The target was a NIPSNAP domain-containing protein, or possibly a single domain of it, with this sequence: MTSQLRIYTMKPGAMEPFVALWREHVVPARAVYGFGVTGSWTTPDGAEFVWVVEFDGDLAAFEAADKAYYDSPERAALPTSPAEYIASMDLRMLAPVA

Its site combined a helical surface with neighbouring loops and strands, and was faced by two helices of an 85-residue minibinder that began as: MSAKEKREAAIEEIRQEKAELLALHPKKSAQIREKFEKLLKKNKGGETRKRLKEEKFKERLALVLKTAAKMTALNNRIKALMAMR

Predicted structure:
């Protein structure tokens, strides 16, 4: 199991439309390619969207599936690009604590 | 067969189902694309073309949601089996 932490700083006023896009389109499109959601959160000031994406495989398998998703017709067909809502991203690969 | 060996075999069978589903999805997606290519070629009116593009989007989204639900269920089955270790 390989996981990635995703922290998005949202543009002003973008949280609600972003969460709708994410829930209705991004999550299902990633699920076609084998991704799951470990969890999702916002910070109390409403400025950051935080989620953990997971994949059944090692890092190489995760990276291959991630490339397949970003190159996919499903990603291209999103009604709005997520980048229109996001001011910045911080992405980090995660290892489980044994 | 040991309990561990049975769990590993079950996990591998589910991974095979996921691979089959991932291979099937583009074929179904192509069927939708081909259907609407033919309809759009036959229909040149702007209002009719707008309606056809909206219908294509709806059909494609329904397919994505169906595949996503199946993949998610398979992933949850793998996670449950791994948690028994």

The target offered nonpolar surface at Pro28, Ala31, Val32 and Tyr33, accessible backbone at Gly34, and acidic side chains at Glu54, Asp56 and Glu74. All structures and binding changes described here were computed by a predictive model, not measured.

The first round made the replacement A10E in the binder's first helix, where Ala10 had no steady contact with the target. Predicted binding was essentially unchanged, and the starting design remained the parent, the best design so far. The glutamate found no partner either.

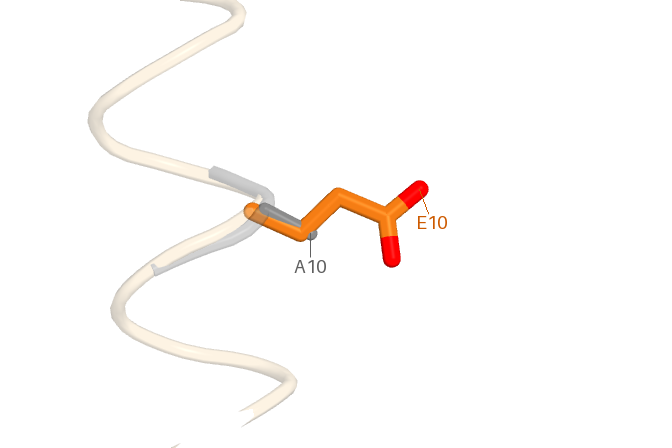
A10E, with the old side chain gray and the new one orange; target residues, blue elsewhere, are too distant to be drawn. Each close-up shows one of several predicted models, with close polar atoms joined by dashes; only those that persist from model to model count as bonds in the text.

Round two tested N75D in the second helix, where Asn75 hydrogen-bonded to the backbone of target Gly34. This was expected to hurt badly and was discarded. Aspartate only grazed Gly34, while binder Ile78 and Lys79 lost their packing against target Asp56 and Met1. Probably the backbone needed a hydrogen-bond donor, which an amide supplies and a carboxylate does not.

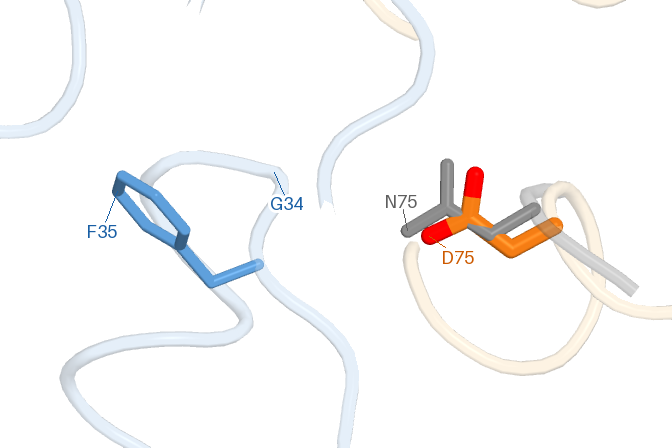
N75D beside target Gly34 and Phe35.

Round three combined S29K with K79Y. Binder Ser29 had brushed target Glu74, and Lys79 had lain against Met1 while forming a salt bridge with Glu54. The pair was expected to hurt greatly, and the parent stayed. The variant could not be placed reliably on the target; the missing salt bridge was a plausible cause, though neither replacement was tested alone.

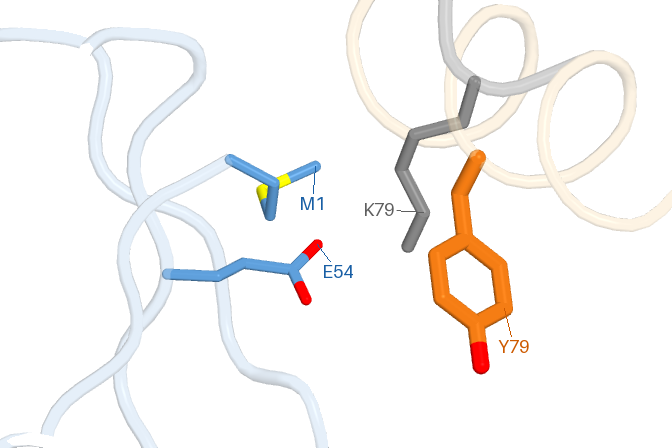
K79Y with target Met1 and Glu54.

K18A and H25D came together in round four. Binder Lys18 had lightly touched target Asp56, while binder His25 rested on Val32 and hydrogen-bonded to Glu74. Predicted binding fell sharply, ruling the pair out. No convincing bound arrangement emerged, perhaps because the new aspartate repelled Glu74, although losing the lysine may also have mattered.

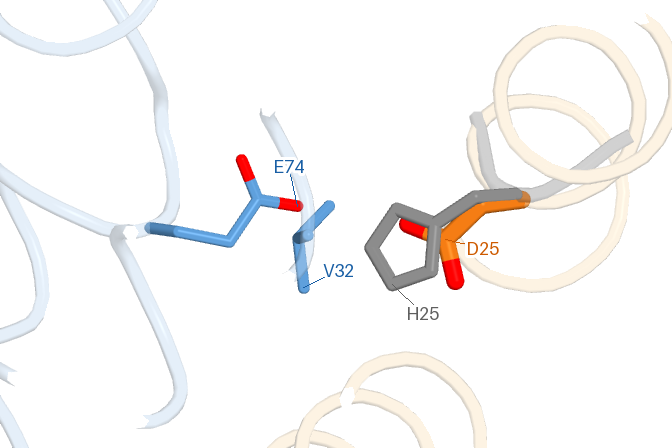
H25D, laid onto the parent's pose, with target Val32 and Glu74.

In round five, L22T replaced a first-helix leucine that leaned on target Tyr33. It was expected to hurt and was not kept. Threonine made no lasting contact, and binder Met71 shifted from target Val32 to Gly34, among other adjustments. The shorter, more polar side chain apparently could not cover the aromatic ring.

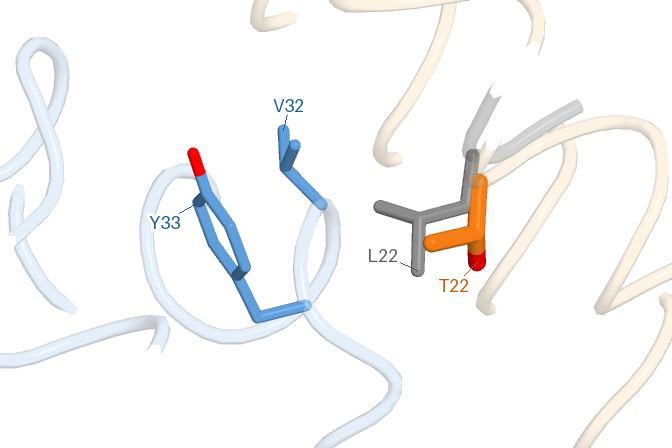
L22T near target Val32 and Tyr33.

Round six tried H25Y, at the binder histidine that met target Val32 and Glu74. A large loss of binding was predicted, so histidine stayed. Yet tyrosine packed against both residues and kept a hydrogen bond to Glu74. Binder Met71 again left Val32, suggesting a disturbed fit, but the contacts did not explain so large a penalty.

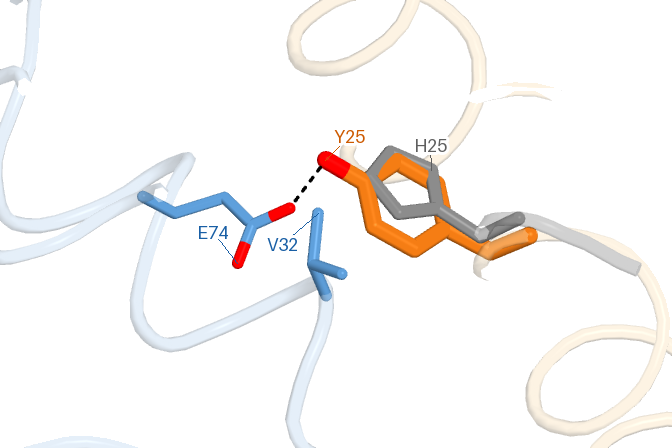
H25Y with target Val32 and Glu74.

The seventh round, R15Y, exchanged the first-helix arginine that formed a salt bridge with target Asp56. Expected to hurt severely, it was dropped. Tyrosine still touched and hydrogen-bonded to Asp56, but binder Ile78 and Lys79 lost packing contacts. A neutral hydrogen bond seemed a poor substitute for paired charges.

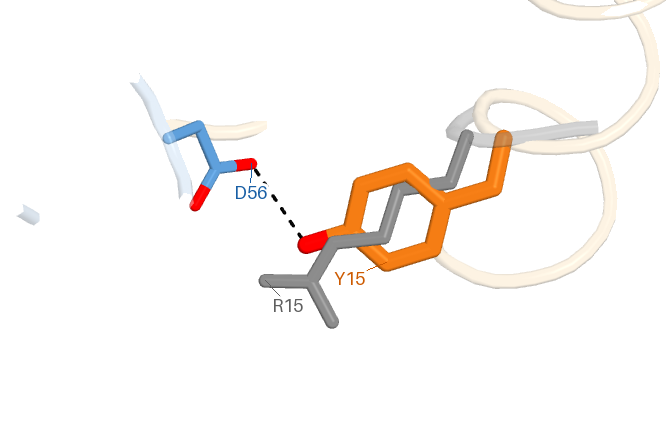
R15Y and target Asp56.

Round eight introduced I78Y in the second helix, where isoleucine sat against the same target Asp56. This too was expected to hurt greatly and was set aside. Tyrosine preserved the contact, while binder Lys79 came away from target Met1. The ring may have been too bulky, though the contacts offered no clear explanation.

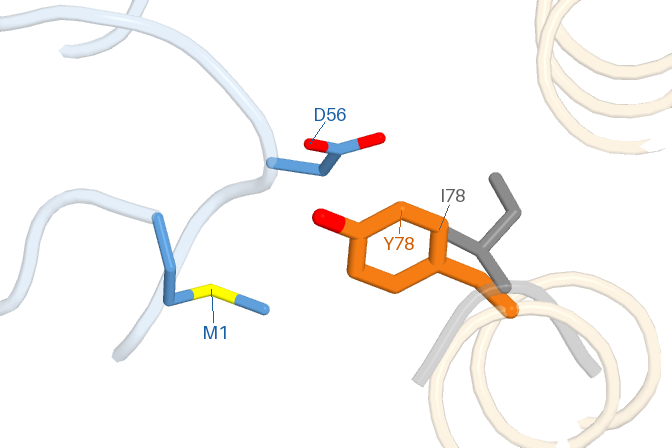
I78Y beside target Met1 and Asp56.

Round nine paired Q31K with M82K. Binder Gln31 had no regular partner, and Met82 only skimmed target Asp56. Together they were expected to help, and this variant became the parent. Lys82 formed a salt bridge with Asp56, Lys31 stayed free of the target, and Lys79 lost its packing on target Met1. The added charge pair was the likeliest reason for the gain, but the two replacements were never separated.

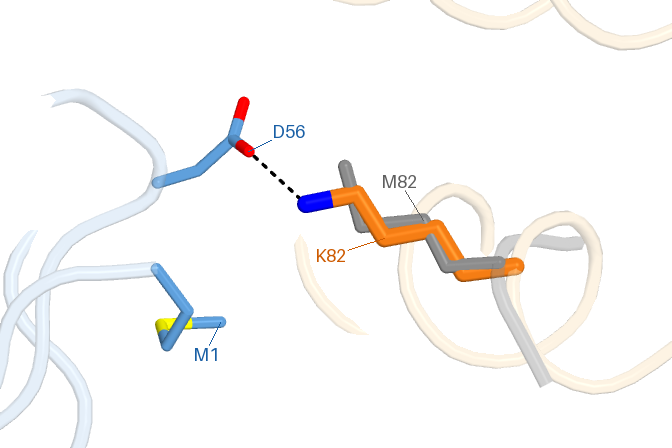
M82K with target Met1 and Asp56.

In round ten, A68N altered a second-helix alanine that nestled against target Pro28. The prediction was that it would hurt badly, and the parent stood. The binder no longer had a well-defined position, suggesting that asparagine was too large or too polar for this close approach.

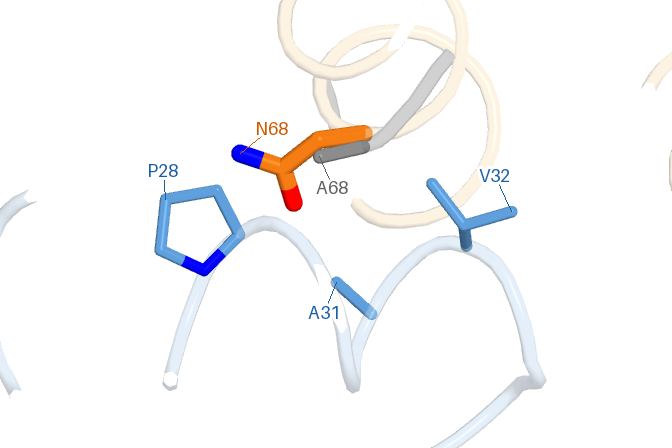
A68N among target Pro28, Ala31 and Val32.

Round eleven put A68L at that same contact with target Pro28. Leucine was also expected to hurt greatly and was rejected. Again no dependable complex was modelled. Since a nonpolar side chain had fared like a polar one, size looked the more likely problem.

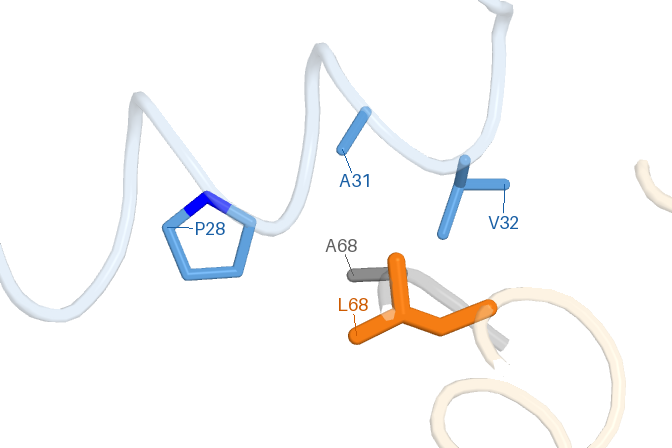
A68L among target Pro28, Ala31 and Val32.

The twelfth round reversed a charge with K56E, at a second-helix lysine lacking any steady target contact. It was expected to help and was carried forward. Binder Glu56 did not engage the target either, so contacts could not account for the gain. A better balance of charge within the lysine-rich binder was one possibility.

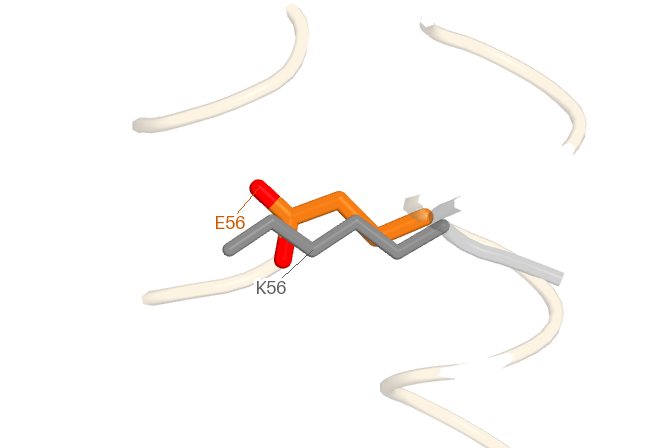
K56E, with no target residue close enough to draw.

Round thirteen joined R15Q and N75T, changing the binder's partners for target Asp56 and the Gly34 backbone. The combination was expected to hurt severely and went no further. Both new side chains merely grazed Asp56. Binder Met71 lost target Ala31 and Ile78 lost Asp56, although Phe57 and Lys79 gained packing. Removing the salt bridge and the hydrogen bond probably both contributed, in keeping with the earlier single replacements.

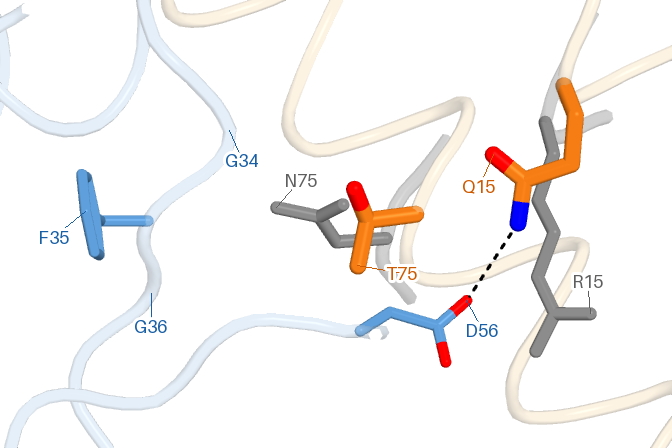
N75T and R15Q with target Gly34, Phe35, Gly36 and Asp56.

With A68W, round fourteen returned to the binder alanine facing target Pro28. Predicted binding dropped steeply, and alanine was retained. Tryptophan, like asparagine and leucine, left the binder's placement uncertain, supporting the inference that there was room for little more than a methyl group.

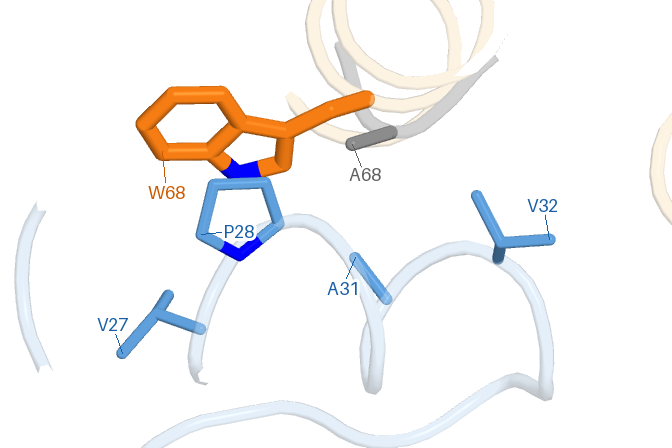
A68W with target Val27, Pro28, Ala31 and Val32.

Round fifteen made K66T, at a second-helix lysine with no consistent target partner. It was expected neither to help nor to hurt, and the parent was unchanged. Threonine likewise stayed out of the interface, which presumably explained the tolerance.

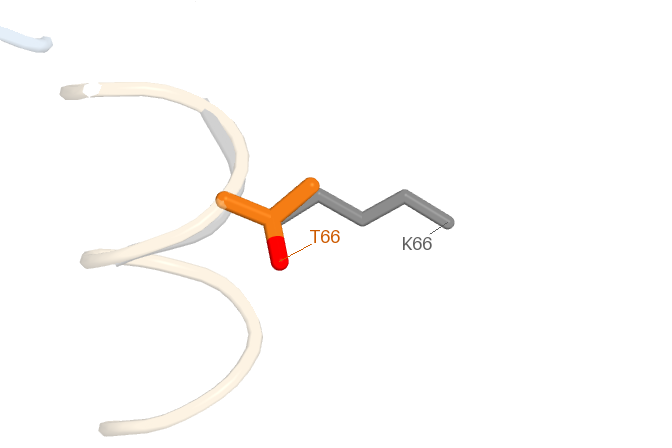
K66T, with no target residue within drawing range.

In round sixteen, K18Q replaced the binder lysine that lightly touched target Gly34 and Asp56. This was expected to hurt, so lysine remained. Glutamine had no steady contact, and extra packing by binder Leu22 and Phe57 did not compensate. A positive charge near Asp56 may have been useful even without a close salt bridge.

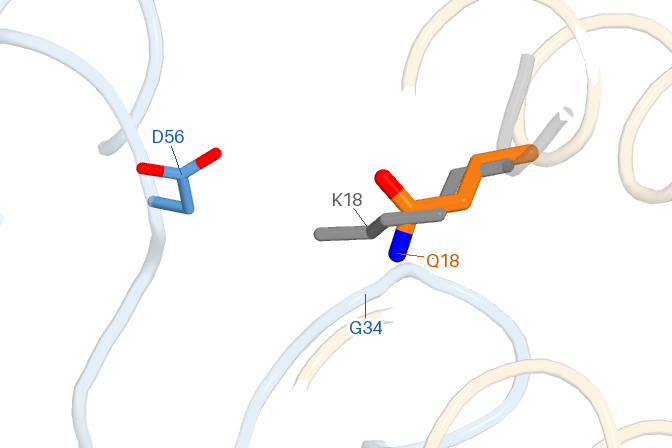
K18Q near target Gly34 and Asp56.

Round seventeen coupled R15A with V64I; binder Arg15 had paired with target Asp56, and Val64 had rested on Pro28. The two were expected to hurt greatly and were discarded. Ala15 made no stable contact and Ile78 lost Asp56, whereas Ile64 kept Pro28 and reached target Glu74. The missing arginine was the stronger suspect, given round seven, but the isoleucine's own effect remained unknown.

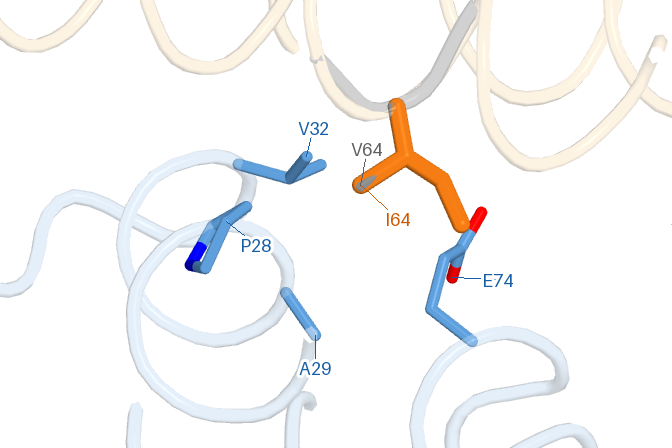
V64I with target Pro28, Ala29, Val32 and Glu74.

The eighteenth round tested P26A, at a first-helix proline with no steady hold on the target. Alanine was expected to help, and the variant became the parent. The new residue made no contact itself, but binder Leu22 gained packing on target Val32, and Phe57 on Pro79. Proline lacks the backbone hydrogen that helices use for bonding, so its removal may have let the helix settle more favorably.

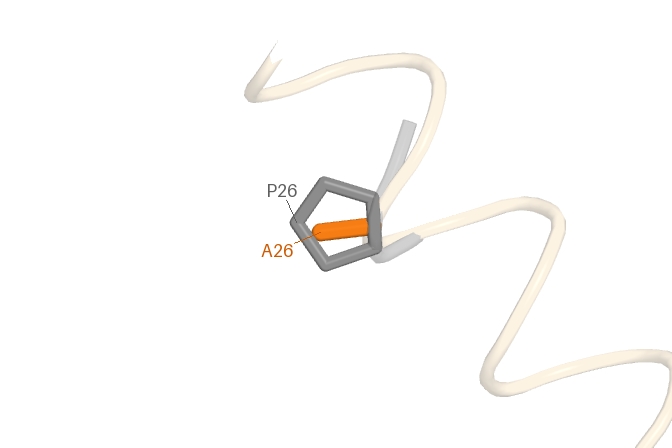
P26A, with no target residue near enough to show.

Round nineteen made L61Q, where the second-helix leucine lay against the target's His25. Little change in binding was expected, and the parent was kept. Glutamine hydrogen-bonded to that histidine and to the backbone of target Glu24, apparently an even trade of packing for polar bonds.

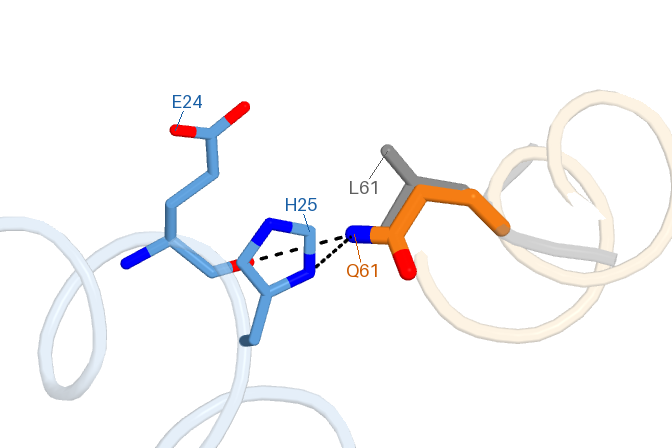
L61Q with target Glu24 and His25.

The best design was therefore that of round eighteen, carrying P26A, Q31K, K56E and M82K. It had a confidently modelled interface and was predicted to bind far better than the start. Its sequence was: MSAKEKREAAIEEIRQEKAELLALHAKKSAKIREKFEKLLKKNKGGETRKRLKEEEFKERLALVLKTAAKMTALNNRIKALKAMR

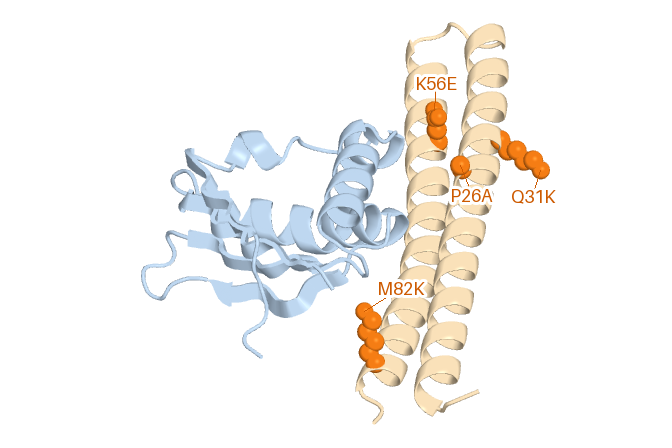
The whole final complex, with the target pale blue, the binder pale orange and side chains that differ from the start as orange spheres.

The predictions favored a binder that covered target Pro28, Ala31, Val32 and Tyr33 with closely fitting, mostly nonpolar side chains, here Leu22, Val64, Leu65, Thr67, Met71 and a small Ala68. Alongside these, binder Phe57 packed against target His25 and Pro79, while position 61 accepted leucine or glutamine. The preferred polar partners were a histidine at binder position 25 for target Glu74 and an asparagine at 75 for the Gly34 backbone. Target Asp56 was best met by positive charge, from Arg15, Lys18 and probably Lys82, and Glu54 was paired with Lys79.

The same predictions argued against enlarging binder Ala68, trading Leu22 for a short polar residue, putting tyrosine at 25 or 78, or removing the amide at 75 or the charges at 15 and 18. Away from the direct contacts, they favored alanine over proline at binder position 26 and glutamate over lysine at 56.